# Design review: a minibinder for a PhzF family protein

The starting design is a 69-residue minibinder that lays two helices across a loop-rich surface of its target, a PhzF family phenazine biosynthesis protein. All structures, and all judgments of whether a replacement helps binding, are computed rather than measured.

Target sequence: METRRALLVDAFAAEPLAGNAAGILLDAEGLSDDQMAAVAAELGASETAFRTDGDGATDAGEESDDGEAVDDRLRYFSPSTEVDLCGHATVATYGALFAEGAIDGGERTLRTNVGELTVSVDDDGTVWMRQQAPSVEVVEVDAGRLGAALGIDPAALRDVGADLPVAVASTGLPFLVVPVNFLERLGEADPDDEAIERLSEEFDAAGVYAFTFDTLEGDSTLHGRAFVPSLGISEDPVTGTASGAVGGYLRHVDAFDGDEPDGLRFEQGHFLDRPGHVRVRVEADGVRVGGRTSVALDGEIRIPDDDEDEIIEA

Starting binder: MAPDIAELLIELQQEIIEMLEEYKLYLDKFFKEHPEYRNPELIRNRYKNIFKQLIIRMRRRLRKRGIKV

This is the structural model for those sequences.
Amino acid sequence: METRRALLVDAFAAEPLAGNAAGILLDAEGLSDDQMAAVAAELGASETAFRTDGDGATDAGEESDDGEAVDDRLRYFSPSTEVDLCGHATVATYGALFAEGAIDGGERTLRTNVGELTVSVDDDGTVWMRQQAPSVEVVEVDAGRLGAALGIDPAALRDVGADLPVAVASTGLPFLVVPVNFLERLGEADPDDEAIERLSEEFDAAGVYAFTFDTLEGDSTLHGRAFVPSLGISEDPVTGTASGAVGGYLRHVDAFDGDEPDGLRFEQGHFLDRPGHVRVRVEADGVRVGGRTSVALDGEIRIPDDDEDEIIEA
Amino acid sequence: MAPDIAELLIELQQEIIEMLEEYKLYLDKFFKEHPEYRNPELIRNRYKNIFKQLIIRMRRRLRKRGIKV
């Protein structure tokens, strides 16, 4: 029987019990795959991140980095399986480390199942991750069909703001991006998961990101909702990858008529009672996505020993 | 550049009026359902954002008809 510190950390939220929750084990050295999977299933967050020493040795990867040592290794598990990368769990991990003073602001490197990544932390605790350069393809989708899938009146998809098109946008995970005229209409959305799955499959997208410029807060750029039943949940409270893709979308369609703000700030999660904010910066060679974090739970989890070690000498 | 600019401006004015009337209706409904967000600062912010987007839309329509703005 082992005991490990375990946290629940809310990514993209400055207050606890908001944003996108992740399970975090800041010290997972020596845990087996079966133990990590069991911990993730018990915690029940969408993903749990397990941090170990990222020393320059490349035990898990075939690539070697002859430069600097890697600061950390992160592995990610959903309640049911290991996943190769999770942005909000990564943000949550470094936000928690910064909050307790274990790291200073600045850059850190980590090794993941998809390779080495860089994370930067601002002096105010905002954690930034870089995403790939965005791709955007404007598409045509019948307004009646979109309205039925989202559970809103098709009139909500017309005659609002910048008069922007529907598009598929991606920084690695594609989303069907759908402008909506008013916040009230976006709040009324009651998606039909099967219809959302069919749209997602037709457009090779992970889901639908519906948004409006009719925001709650004056310093916000837009308010979005991400419907991702193809990924196993009907709606994600705050979605960093969708936000990065939408940042690319806004640039591609010139949503601000040449007057794009220096940085973008997206509201998400309020209609799930998990309000969050994602900061987005579209750069020449990629997109950066950032968020604040808040520790909601800091405790200990008891972990049974591996079944392989069940038999002990008398 | 041939189109009657005066007729286009009247059409845009009508669209602005219709949009603002529709928006007021939705805003009233929203605050019935979400009274926790009803305050003057938030109301001003919502109108500010809509007007910003409206100006962008109007400029695009004028440019589409060859009018430089």

Binder helix 1 gathers Glu22, Tyr23 and Tyr26 around target Phe182. Helix 2 presents arginines to acidic loops: binder Arg46 pairs with target Asp214, and binder Arg59 and Arg63 with target Asp257. Each candidate carries binder replacements and is compared with the template, the best design so far.

## Candidate 1

The predicted binding verdict on p.Arg46Ala with p.Arg60Ile is much worse. In helix 2, Arg46 rests on target Leu183 besides pairing with Asp214, while binder Arg60 hydrogen-bonds to the target backbone at Ala162, Val253 and Asp254. Nonpolar side chains cannot supply those polar bonds, but no reliable pose emerges to show which loss matters.

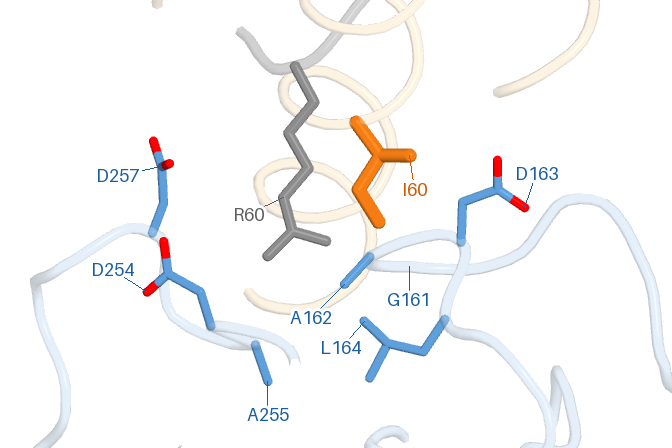
Close-up of p.Arg60Ile laid onto the template pose, with the old side chain gray, the new one orange and target residues, including Ala162 and Asp254, blue. Only one of the repeated predictions is pictured each time, with dashes for its possible hydrogen bonds; the text follows the consensus of the predictions, so the two can differ.

## Candidate 2

With p.Gln53Glu and p.Arg60Leu in place, predicted binding falls. Binder Gln53, in helix 2, lies against target Phe213. The candidate's placement is uncertain, but adding an acid and removing a base plausibly suits this acidic surface poorly.

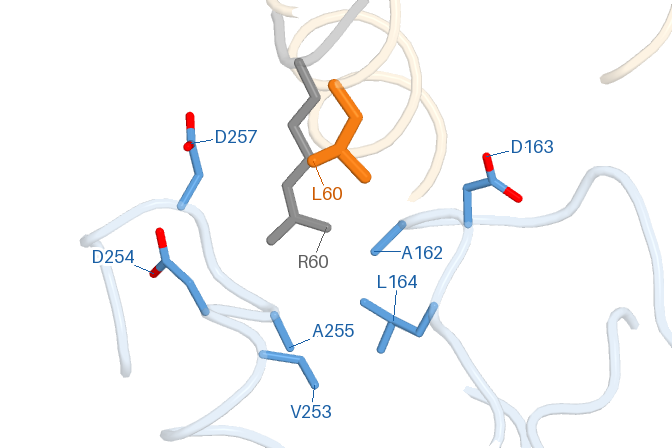
Replacement p.Arg60Leu on the template pose, near target Ala162, Val253 and Asp254.

## Candidate 3

The variant carrying p.Tyr23Ser and p.Arg63His is predicted to be affinity-lowering. Binder Tyr23 covers target Phe182 and hydrogen-bonds to target Asp214. Serine may be too small to cover that ring, and mostly neutral histidine is a weak partner for target Asp257. No dependable pose tests either idea.

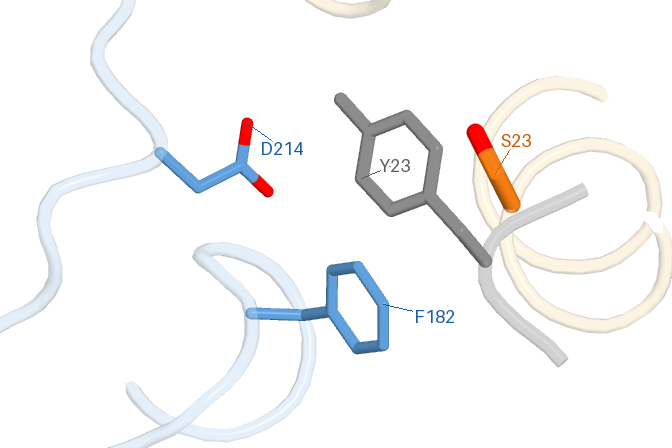
Replacement p.Tyr23Ser beside target Phe182 and Asp214.

## Candidate 4

For p.Leu20Phe with p.Arg60Lys, the computed verdict is worse binding. Binder Leu20, in helix 1, has no lasting target contact, and lysine keeps the charge at position 60. The new arrangement is unresolved, so contacts do not explain the decline.

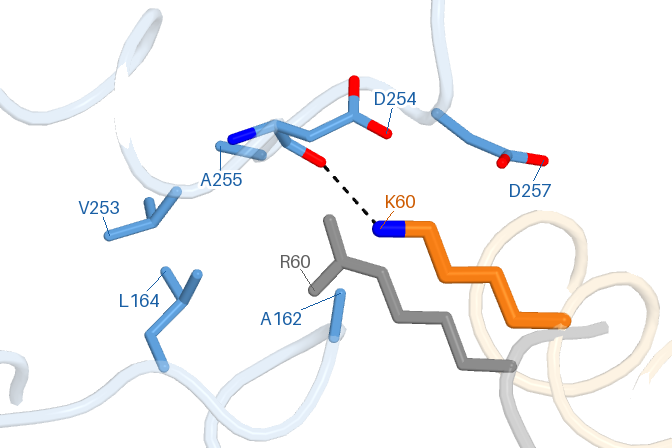
Replacement p.Arg60Lys near target Ala162, Asp254 and Asp257.

## Candidate 5

Once p.Arg46Ile and p.Ile56Val are introduced, modelled binding drops. Isoleucine cannot keep the salt bridge to target Asp214, and valine shortens a helix 2 side chain that leans on target Phe256 and Asp257. Either could contribute, though the model settles on no clear pose.

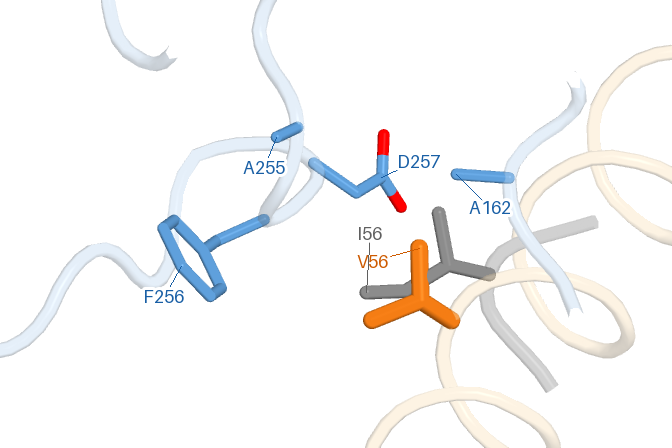
Replacement p.Ile56Val beside target Phe256 and Asp257.

## Candidate 6

The pair p.Arg46Ile and p.Arg57Phe is computed to lower affinity. Binder Arg57, in helix 2, touches target Asp159 and hydrogen-bonds to its backbone. Removing two positive charges facing acidic loops is a likely cost, although the new contacts cannot be assigned.

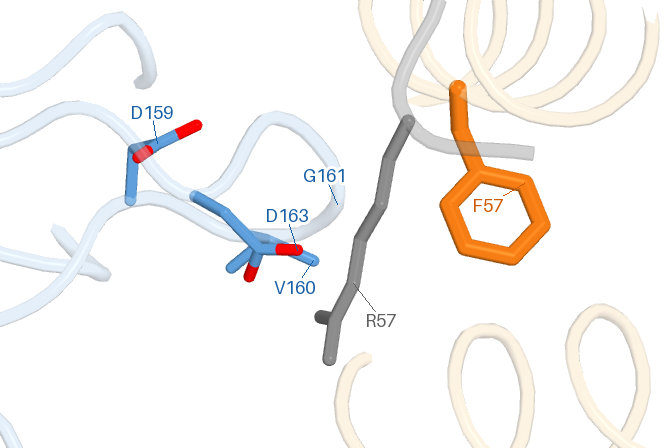
Replacement p.Arg57Phe near target Asp159, Val160 and Asp163.

## Candidate 7

Predicted binding for p.Ile50Met with p.Arg60Gly is about steady. Binder Ile50, in helix 2, only grazes target Phe182 and Asp214, and neither new residue holds a target contact. The bonds from Arg60 to the target backbone thus appear dispensable, at least alongside Met50. The starting design remains the template.

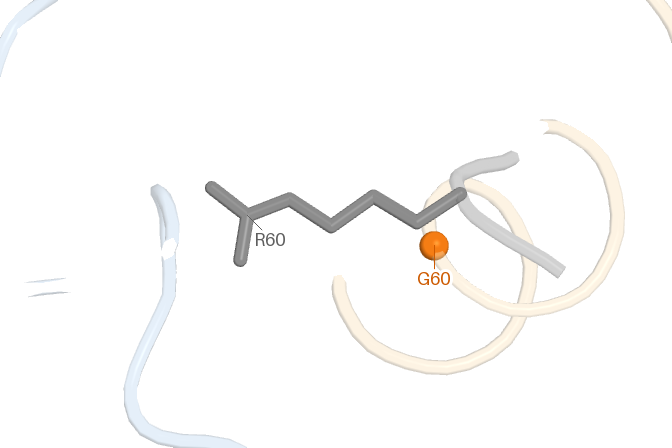
Replacement p.Arg60Gly, with the old binder laid onto the new pose and no target residue close enough to draw.

## Candidate 8

With p.Tyr37Lys and p.Arg63Lys in place, predicted binding rises. Binder loop position 37 gives up its contact with target Leu216, while binder Lys63 keeps the salt bridge to target Asp257 and also nestles against it. Binder Arg59 gains a bridge to target Asp259, and binder Phe30 leaves target Leu183. Better charge matching may explain the gain. Both replacements enter the template.

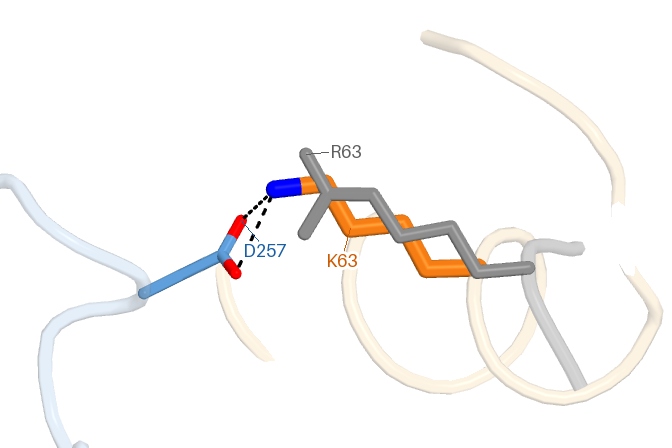
Replacement p.Arg63Lys beside target Asp257.

## Candidate 9

The variant with p.Tyr23Phe and p.Tyr26His is predicted to be strongly affinity-enhancing. Both helix 1 rings stay on target Phe182, but their hydrogen bonds to target Asp214 and Arg185 disappear. Binder Gln53 now meets target Val160 and bonds to its backbone, binder Asn45 reaches target Glu217, and binder Arg61 loses a salt bridge to target Asp163. The smaller rings may let helix 2 seat better. Both are carried forward.

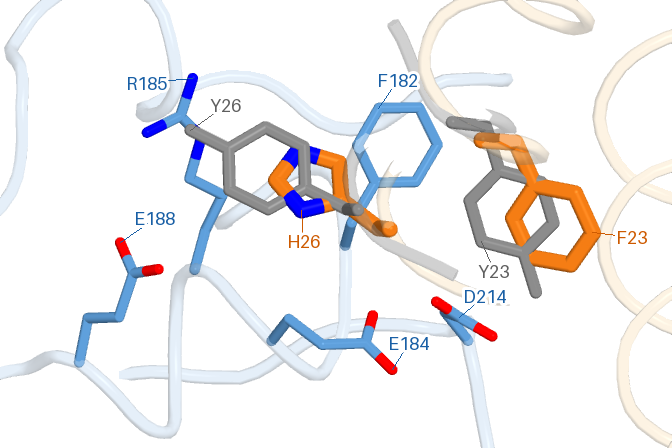
Replacements p.Tyr23Phe and p.Tyr26His around target Phe182, Arg185 and Asp214.

## Candidate 10

The computed verdict on p.Glu22Tyr with p.Phe23Ser is far worse binding. Both template residues touch target Phe182, and Glu22 also pairs with target Arg185. No trustworthy pose results, but serine at binder position 23 again accompanies a decline, suggesting that the ring matters.

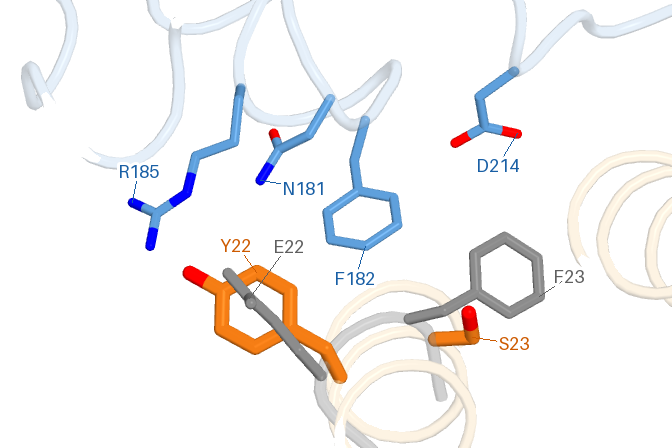
Replacements p.Glu22Tyr and p.Phe23Ser on the template pose, near target Phe182 and Arg185.

## Candidate 11

With p.Asn49Leu and p.Ile50Thr, expected binding falls sharply. In the template's helix 2, Asn49 hydrogen-bonds to target Thr215, and Ile50 now sits against target Phe182 and Asp214. Leucine's side chain cannot hydrogen-bond, and threonine offers less nonpolar surface. Both explanations are tentative because the candidate cannot be placed reliably.

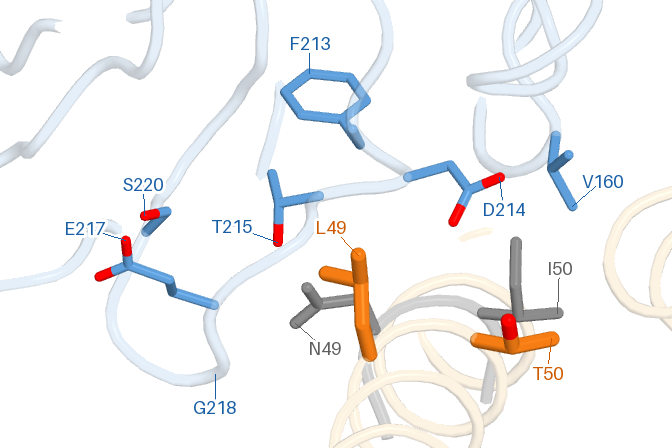
Replacements p.Asn49Leu and p.Ile50Thr on the template pose, near target Asp214 and Thr215.

## Candidate 12

The combination of p.Asn45Gln and p.Arg60Met is modelled as strongly affinity-lowering. Binder Asn45, in helix 2, lies against target Glu217 and Gly218, which glutamine only brushes. Binder Met60 touches target Asp163 and Val253 but lacks arginine's bond to the Asp254 backbone. The pose shifts, and despite new hydrogen bonds elsewhere, helix 1 loses salt bridges to target Arg185 and Glu188. Binder Glu22 also approaches the like-charged target Asp159, so the cost may be spread across the interface.

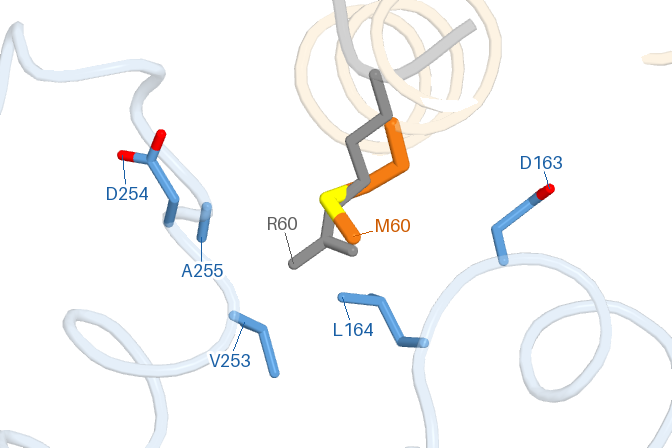
Replacement p.Arg60Met near target Asp163 and Val253, with the old binder laid onto the new pose.

## Candidate 13

For p.Gln53Met with p.Arg60Lys, the predicted verdict is improved binding. Binder Met53 gives up the hydrogen bond to target Val160 but extends its packing from Val160 and Phe213 to Gly161 and Phe256. A flexible, nonpolar side chain plausibly suits this hydrophobic patch, while binder Lys60 preserves arginine's contacts. Among other changes, binder Asn49 gains a bond to the backbone of target Ser220, and binder Lys29 loses its bridge to target Glu188. Both replacements join the template, with their separate effects unknown.

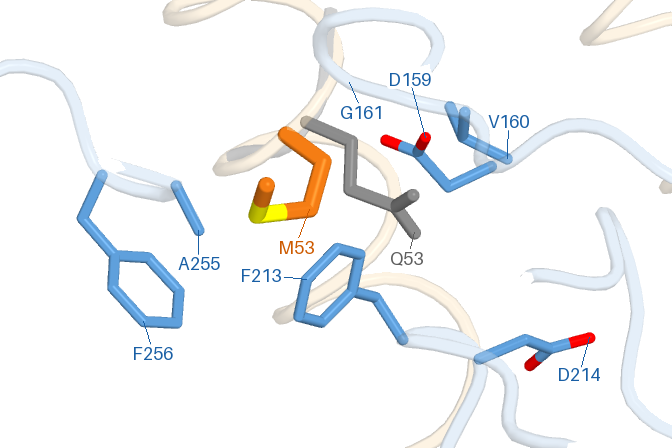
Replacement p.Gln53Met among target Val160, Gly161, Phe213 and Phe256.

## Candidate 14

With p.Met19Arg and p.Ile50Asn in place, predicted binding drops steeply. Binder Met19, in helix 1, only skims the target, whereas arginine touches target Asp159. Binder Asn50 trades packing against target Phe182 and Asp214 for a hydrogen bond to Asp214, and binder Glu22 loses its bridge to target Arg185. As in candidate 11, a polar residue may be poorly suited to position 50.

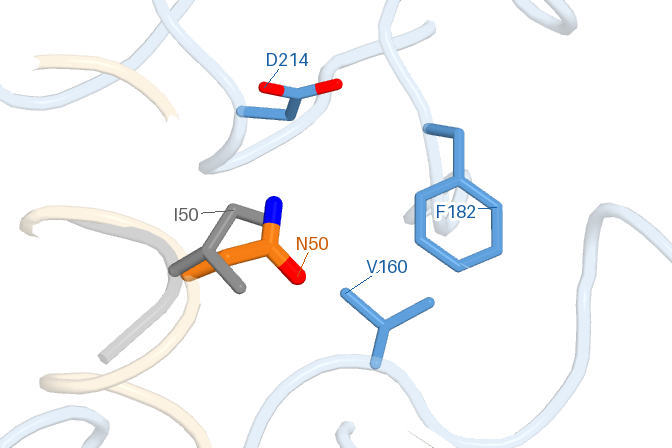
Replacement p.Ile50Asn near target Val160, Phe182 and Asp214.

## What the predictions favor

Candidate 13 is the best design overall, with predicted binding far better than at the start. It carries p.Tyr23Phe, p.Tyr26His, p.Tyr37Lys, p.Gln53Met, p.Arg60Lys and p.Arg63Lys, and its interface is modelled with confidence.

Final binder: MAPDIAELLIELQQEIIEMLEEFKLHLDKFFKEHPEKRNPELIRNRYKNIFKMLIIRMRKRLKKRGIKV

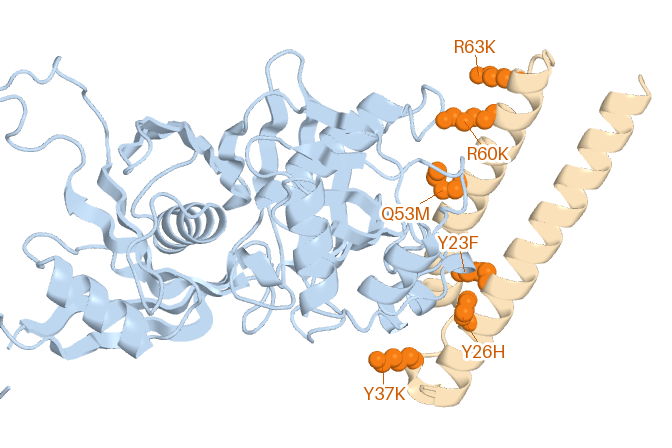
The final complex, with the target pale blue, the binder pale orange and side chains that differ from the start as orange spheres.

The predictions favor a nonpolar center: rings at binder positions 23 and 26 and isoleucine at 50 around target Phe182, with methionine at 53 against target Val160, Phe213 and Phe256. Around it, they favor binder asparagines at 45 and 49 along the target's 215–220 loop, and an acid at binder position 22 facing target Arg185. Basic side chains at binder positions 46, 57, 59 and 63 meet the target's aspartates, while position 60 can take arginine, lysine or even glycine in some settings.

Because replacements come in pairs, each positional preference is an inference. On that evidence, the predictions argue against serine at binder position 23, small polar residues at 50, bulky nonpolar residues at 60 and loss of the positive charge at 46.